A surface built from helices and an adjoining stretch of strand poses two chemical problems at once: nonpolar side chains need covering, while backbone groups and charged residues need polar partners to replace the water they lose. Here that surface belongs to a STAS-like domain-containing protein from Alcaligenaceae, and the binder is a nanobody. All structures and outcomes below are computed predictions, not laboratory measurements. Residues are numbered sequentially along each chain, without an antibody numbering scheme.

Target sequence: MDIYLKEFSRSPVLGQRHTARPIRDHINAELKAGHHVMINFRGIEVTQSFADELVGALVLEHGPEVISRISFAECSEASKGILVFVIRDRVRQRAIAASQLATTGPFPFSPRPMRHIA

Starting nanobody: EVQLVESGGGVVQPGGSLRLSCVASRIDVSRNTMAWYRQTPGNQRDWLATIGSFGLKLYADSVKGRFTVSRDNAKNTVYLQMNSLRPEDTALYYCRDSRTDYWGQGTLVTVSS

Co-folded model of the target and the binder:
Amino acid sequence: MDIYLKEFSRSPVLGQRHTARPIRDHINAELKAGHHVMINFRGIEVTQSFADELVGALVLEHGPEVISRISFAECSEASKGILVFVIRDRVRQRAIAASQLATTGPFPFSPRPMRHIA
Amino acid sequence: EVQLVESGGGVVQPGGSLRLSCVASRIDVSRNTMAWYRQTPGNQRDWLATIGSFGLKLYADSVKGRFTVSRDNAKNTVYLQMNSLRPEDTALYYCRDSRTDYWGQGTLVTVSS
């Protein structure tokens, strides 16, 4: 599936999370169906907030593997930098959450009363 | 038609190293997201590593620090350097392009003493 961001904006800048959400939801449906997605940035600059909602949220939900099924086409250097930042930030956030789950698990290994009353 | 040909698999002892190659035709590896996967019998394909068109590299936790993805644009080839190999790395290894549903034949890696 090919998505051209210019089709979703009359402005050369896409800046708002609420504008990103319906596009992200469409991308997510295609990814869950096992399809690949190309996102074309021709004529469009994105803010960090928009890019994070569009792509960062997908990384947070699915993990870094999801990027293997997405192509980013015709990005400006500024948009490339923003994409790298939001992807890396959400990968780091997901890794921190996974480490916290491993530490606290469904059955904490501490000899504390909580485990015995559950 | 896009073709991806994996090679470089073989038998190696634990702790050893291998470099896998993925030669692409009719697709430019420098302009596409490329990825490596592996599969053991009876299991789904596991994602290992991704290299994006503008240089972003991402790794699965199971291989981070041991595997390195790279590419050679002049040869239209993506590589997976695998170090500190373990018996659980025994699998059929595939490369994949982000824009197509094509899976190559794969290359077999066997890690055993």

At the outset, the binder's CDR2 residues Thr50, Phe54, Leu56 and Leu58 cover a largely nonpolar patch that includes target Ile67, Phe72, Leu83, Val84 and Ile87. Framework Trp47 lies against target Pro64 and Glu65, framework Tyr37 hydrogen-bonds to target Ser68, and CDR1 and CDR3 add contacts nearby. Each candidate is made from the best design so far and compared with it.

The first candidate combines p.Arg31Lys and p.Asn32Val in CDR1, and it ranks higher. Position 31 has no persistent target contact with either side chain, and Val32 only grazes target Ser71, as asparagine did. The contacts do not explain the gain, and neither substitution can be credited alone. Both are carried forward.

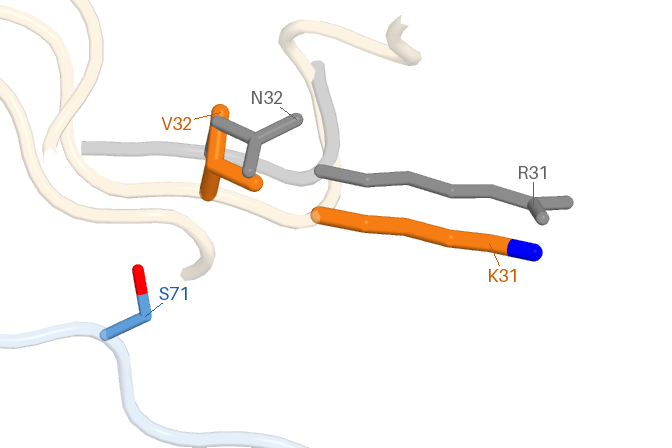
Substitutions p.Arg31Lys and p.Asn32Val near target Ser71, with old side chains in gray, new ones in orange and target residues in blue. These views use one predicted model apiece and draw its polar contacts as dashes; the text follows the consensus of the predictions, so the two can differ.

In CDR2, p.Phe54Tyr is predicted to be deleterious. The phenylalanine nestles among target Phe72, Lys80, Leu83 and Val84. Tyrosine loses Leu83, and binder Thr50 loses target Ile67. The added hydroxyl probably fits poorly in these mostly nonpolar surroundings, so Phe54 stays.

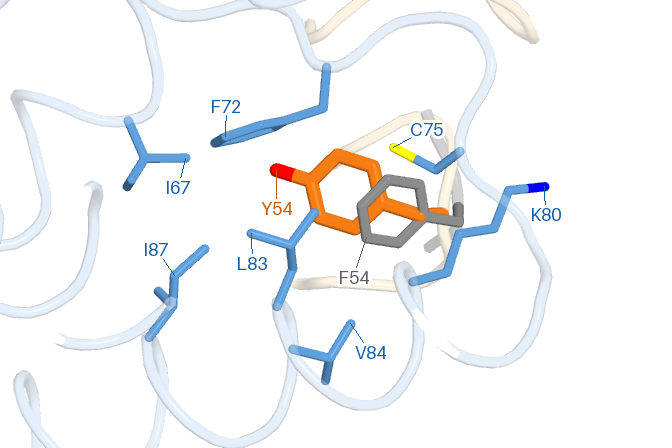
Substitution p.Phe54Tyr among target Phe72, Lys80, Leu83 and Val84.

Together, p.Thr33Met and p.Ala35Gln in CDR1 rank far lower, and the complex cannot be modelled with confidence. Thr33 had rested against target Ser68 and hydrogen-bonded to the backbone of target Ile70, while Ala35 just reached Ser68. Methionine lacks the hydroxyl and both replacements are longer, so a lost bond or crowding could be responsible. The pair is discarded.

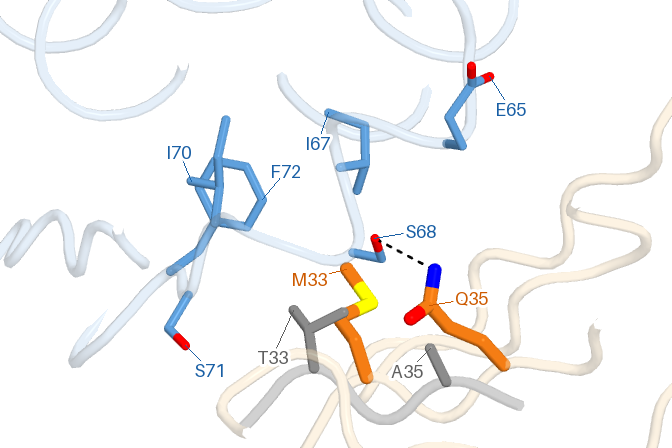
Substitutions p.Thr33Met and p.Ala35Gln near target Ser68 and Ile70.

The candidate with p.Phe54Asp ranks far lower and has no reliable binding geometry. A small carboxylate cannot replace the ring's coverage of target Phe72, Leu83 and Val84, and it is costly to strip of water. As with tyrosine, added polarity seems to suit this pocket poorly, despite the target's Lys80.

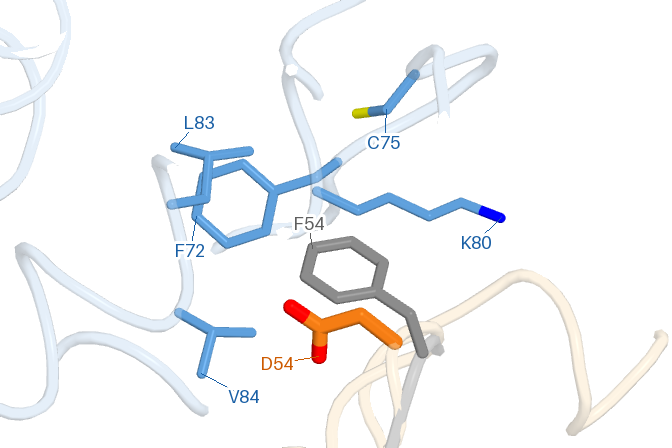
Substitution p.Phe54Asp, laid onto the earlier design's pose, with target Phe72, Lys80, Leu83 and Val84.

In CDR3, p.Asp101Gln is predicted to be neutral and is not adopted. The aspartate's hydrogen bond to target His36 gives way to glancing contacts with target Gly34, His35 and His36. That bond apparently contributes little on balance.

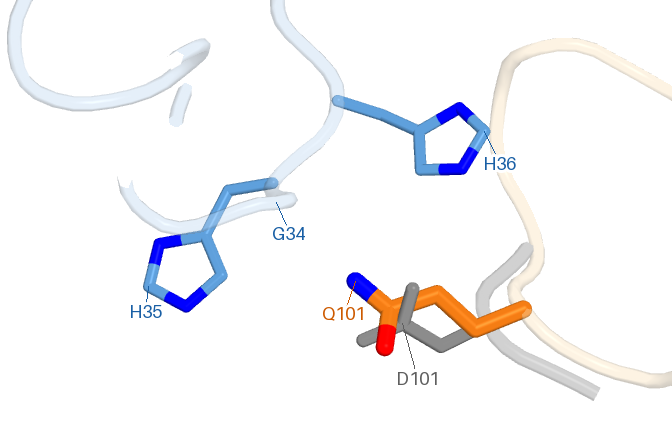
Substitution p.Asp101Gln beside target Gly34, His35 and His36.

At the same position, p.Asp101Gly is predicted to be beneficial. Glycine only brushes target His36, and the hydrogen bonds to that residue from Asp101 and the binder's Thr100 backbone both disappear. In exchange, binder Arg96 settles against His36 and binder Arg99 against target Met38. Removing the side chain may give the loop room or freedom to adjust. Gly101 joins the best design so far.

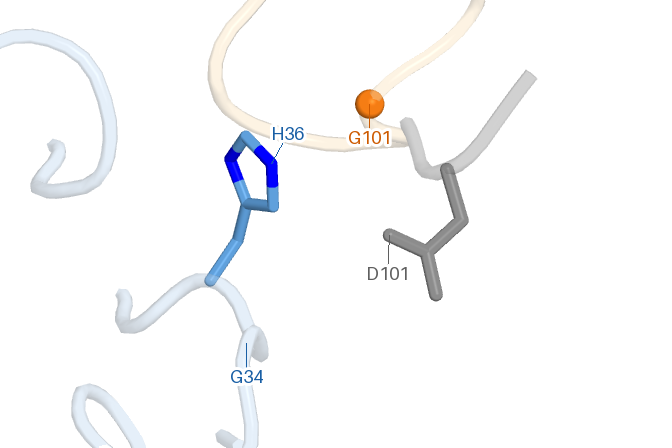
Substitution p.Asp101Gly near target Gly34 and His36.

With p.Leu56Pro in CDR2, the design ranks far lower. Leucine spans the target's helical residues Val84, Ile87 and Arg88, whereas proline retains only Val84. Its shorter reach is a likely cause, and its ring may also distort the loop backbone. Leu56 is retained.

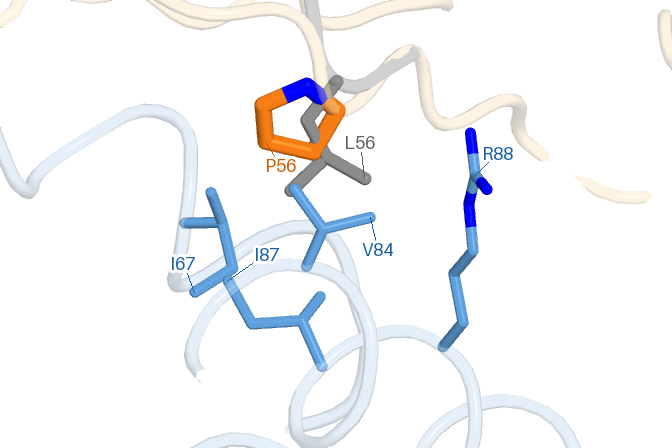
Substitution p.Leu56Pro facing target Val84, Ile87 and Arg88.

The substitution p.Gly101Arg is predicted to be harmful. Arginine finds no lasting partner on the target, and the packing of binder Arg96 on target His36 and binder Arg99 on target Met38 is lost. These are the contacts that arrived with glycine, which supports the idea that a side chain here hinders the loop's fit.

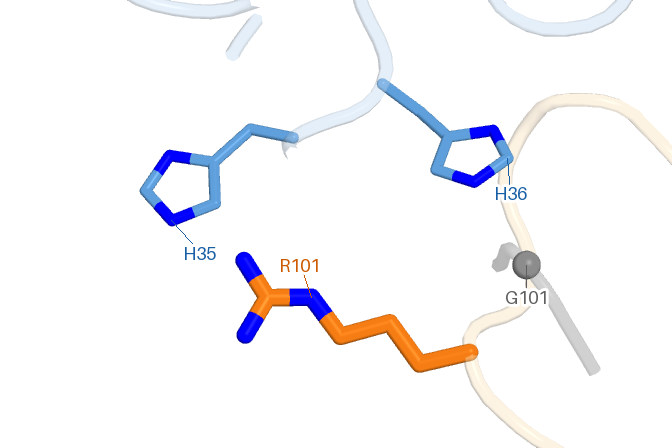
Substitution p.Gly101Arg near target His35 and His36.

Nearby in CDR3, p.Arg99Asp ranks far lower. Arginine forms a salt bridge with target Asp2 and lies along target Met38; aspartate does neither and merely skims target His36 and Ser71. The reversal plausibly costs both charge complementarity and the packing of a long side chain, and Arg99 stays.

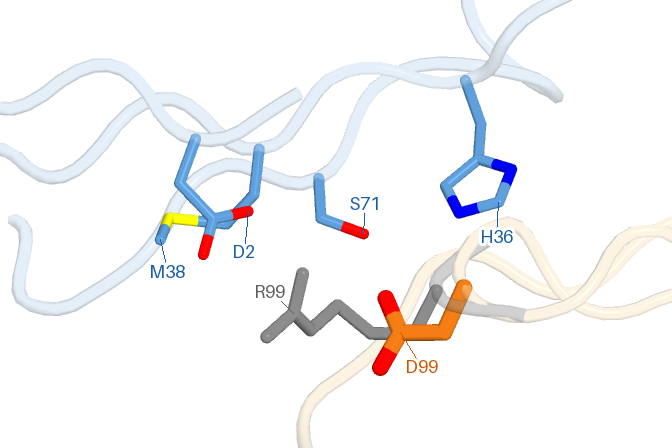
Substitution p.Arg99Asp with target Asp2, His36, Met38 and Ser71.

Another CDR3 substitution, p.Asp97Gly, is predicted to be harmless but brings no advantage. Either residue makes only marginal contact with target His36. Binder Thr33 gains a backbone hydrogen bond to target Ser71, without an evident effect on the ranking. Asp97 remains, although its side chain appears dispensable.

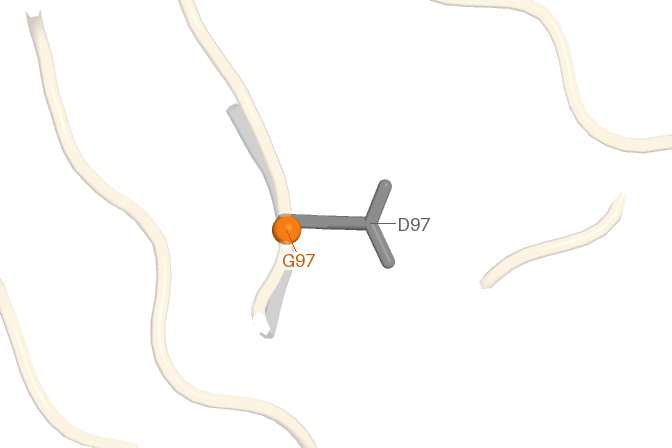
Substitution p.Asp97Gly, with no target residue close enough to be drawn.

Back in CDR1, p.Val32Ala ranks lower and is set aside. Valine's faint contact with target Ser71 vanishes, and binder Thr50, Arg96 and Arg99 lose their packing on target Ile67, His36 and Met38, respectively. Such scattered losses suggest that valine helps position the binding loops.

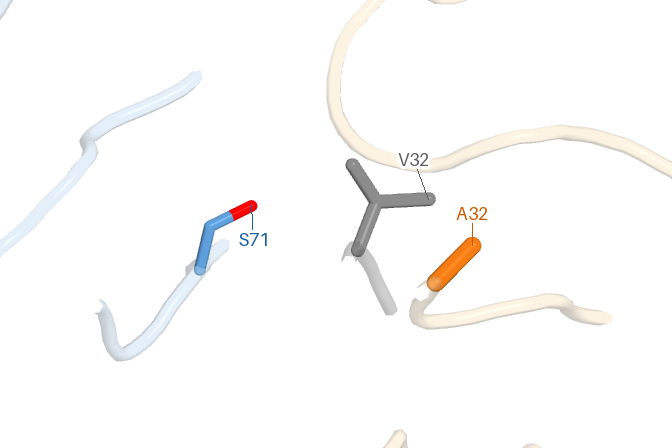
Substitution p.Val32Ala near target Ser71.

Pairing p.Lys57Glu in CDR2 with p.Gly101Gln in CDR3 is predicted to be deleterious. Position 57 has no sustained target contact before or after. Gln101 grazes target Gly34 instead of His36, and binder Arg96 loses its packing on His36. This agrees with the earlier preference for glycine, but the charge reversal may also contribute. Neither substitution is kept.

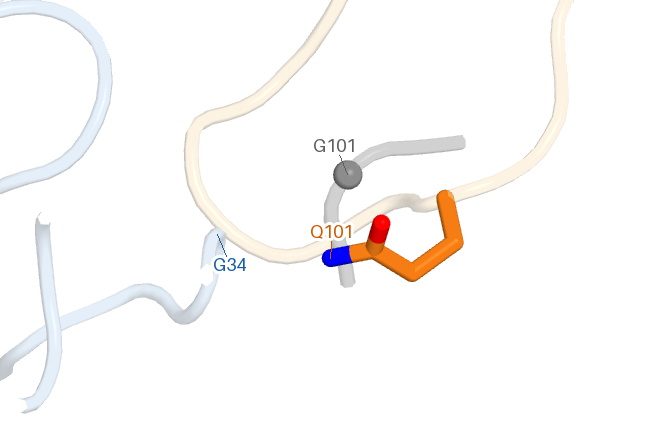
Substitution p.Gly101Gln near target Gly34, with the old binder laid onto the new pose.

The candidate carrying p.Leu56Val ranks lower. Valine is nonpolar but shorter, and only just reaches target Val84, Ile87 and Arg88, against which leucine sits closely. Binder Phe54 picks up target Ile87, while binder Arg96 loses target His36. Taken with the proline result, this suggests that position 56 needs reach as well as hydrophobicity.

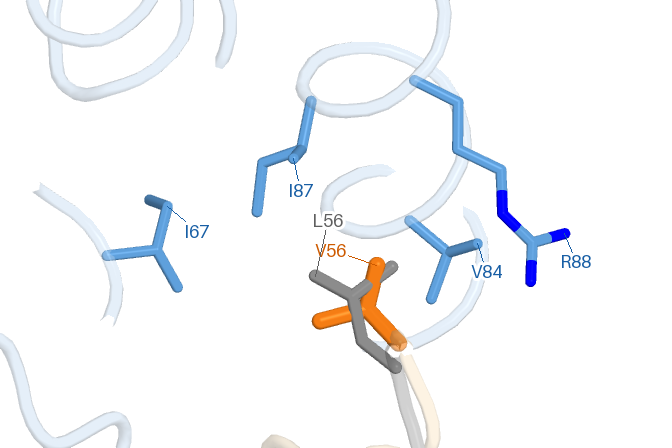
Substitution p.Leu56Val facing target Val84, Ile87 and Arg88.

Also in CDR2, p.Leu58Phe is predicted to be strongly deleterious, leaving no dependable model of the complex. Leucine fits among target Pro64, Ile67 and Ile87. A larger, rigid ring probably cannot occupy the same space, nonpolar though it is, so Leu58 is retained.

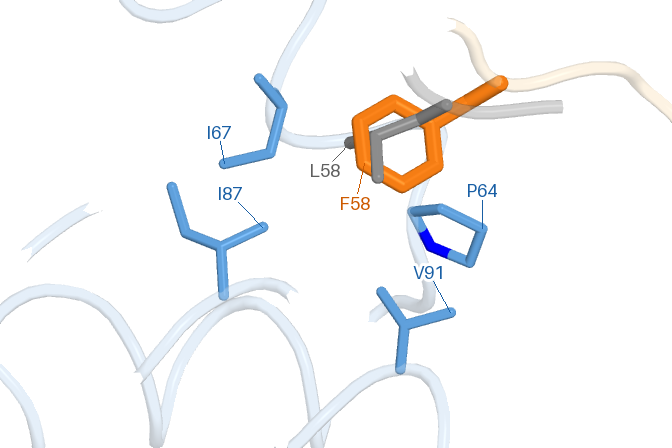
Substitution p.Leu58Phe among target Pro64, Ile67, Ile87 and Val91.

In the same loop, p.Gly52Thr is predicted to be helpful. Glycine had no regular target contact, whereas threonine lightly touches target Ile67, and neighboring binder Ser53 gains a hydrogen bond to the backbone of target Phe72. The branched residue may steady the loop in a shape that presents this serine. Thr52 is carried forward.

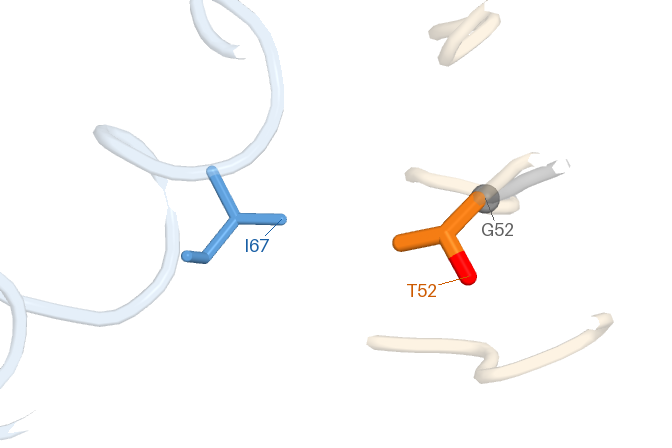
Substitution p.Gly52Thr beside target Ile67.

In CDR3, p.Ser98Gln ranks lower and is not kept. Serine lies against target Arg69, hydrogen-bonds to target Ser71 and uses its backbone to bond to target His36. Glutamine preserves the Arg69 packing and the His36 bond, adds packing on His36 and target Ser68, and trades the Ser71 bond for one to the Arg69 backbone. Binder Thr33 gains a backbone bond to Ser71, but binder Arg99 loses target Met38. The added contacts apparently do not make up for disturbing the serine's arrangement.

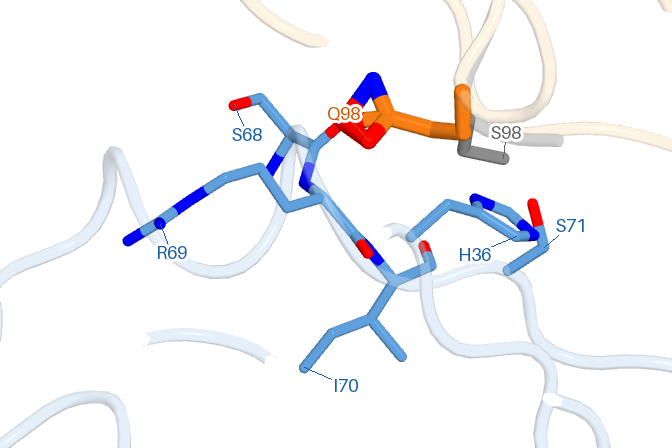
Substitution p.Ser98Gln among target His36, Ser68, Arg69 and Ser71.

The best design overall carries p.Arg31Lys, p.Asn32Val, p.Gly52Thr and p.Asp101Gly. It ranks far higher than the starting nanobody, and its interface is predicted with confidence.

Final nanobody: EVQLVESGGGVVQPGGSLRLSCVASRIDVSKVTMAWYRQTPGNQRDWLATITSFGLKLYADSVKGRFTVSRDNAKNTVYLQMNSLRPEDTALYYCRDSRTGYWGQGTLVTVSS

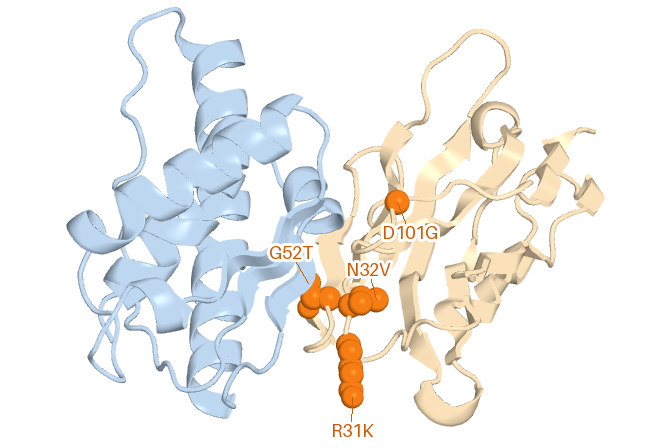
The final complex, with the target in pale blue, the binder in pale orange and side chains that differ from the start as orange spheres.

Against this target, the predictions favor closely fitted nonpolar side chains in the binder's CDR2: phenylalanine at 54 for the pocket around target Phe72 and Leu83, leucine at 56 for target Val84 and Ile87, and leucine at 58 between target Pro64, Ile67 and Ile87. On the polar side, they favor binder Arg99 opposite target Asp2 and Met38, a compact Ser98 bonding to target His36 and Ser71, and the small Thr33 and Ala35 pair beside target Ser68. Binder Tyr37, Trp47, Thr50, Ser53 and Arg96 complete the modelled interface, though no alternatives are tested there. Binder Val32, Thr52 and Gly101 are also preferred, probably because they help neighboring residues meet the target. In the binder, the predictions argue against added polarity at 54, shorter residues at 56, an aromatic ring at 58, enlarging 33 and 35 together, a longer side chain at 98, negative charge at 99 and bulk at 101.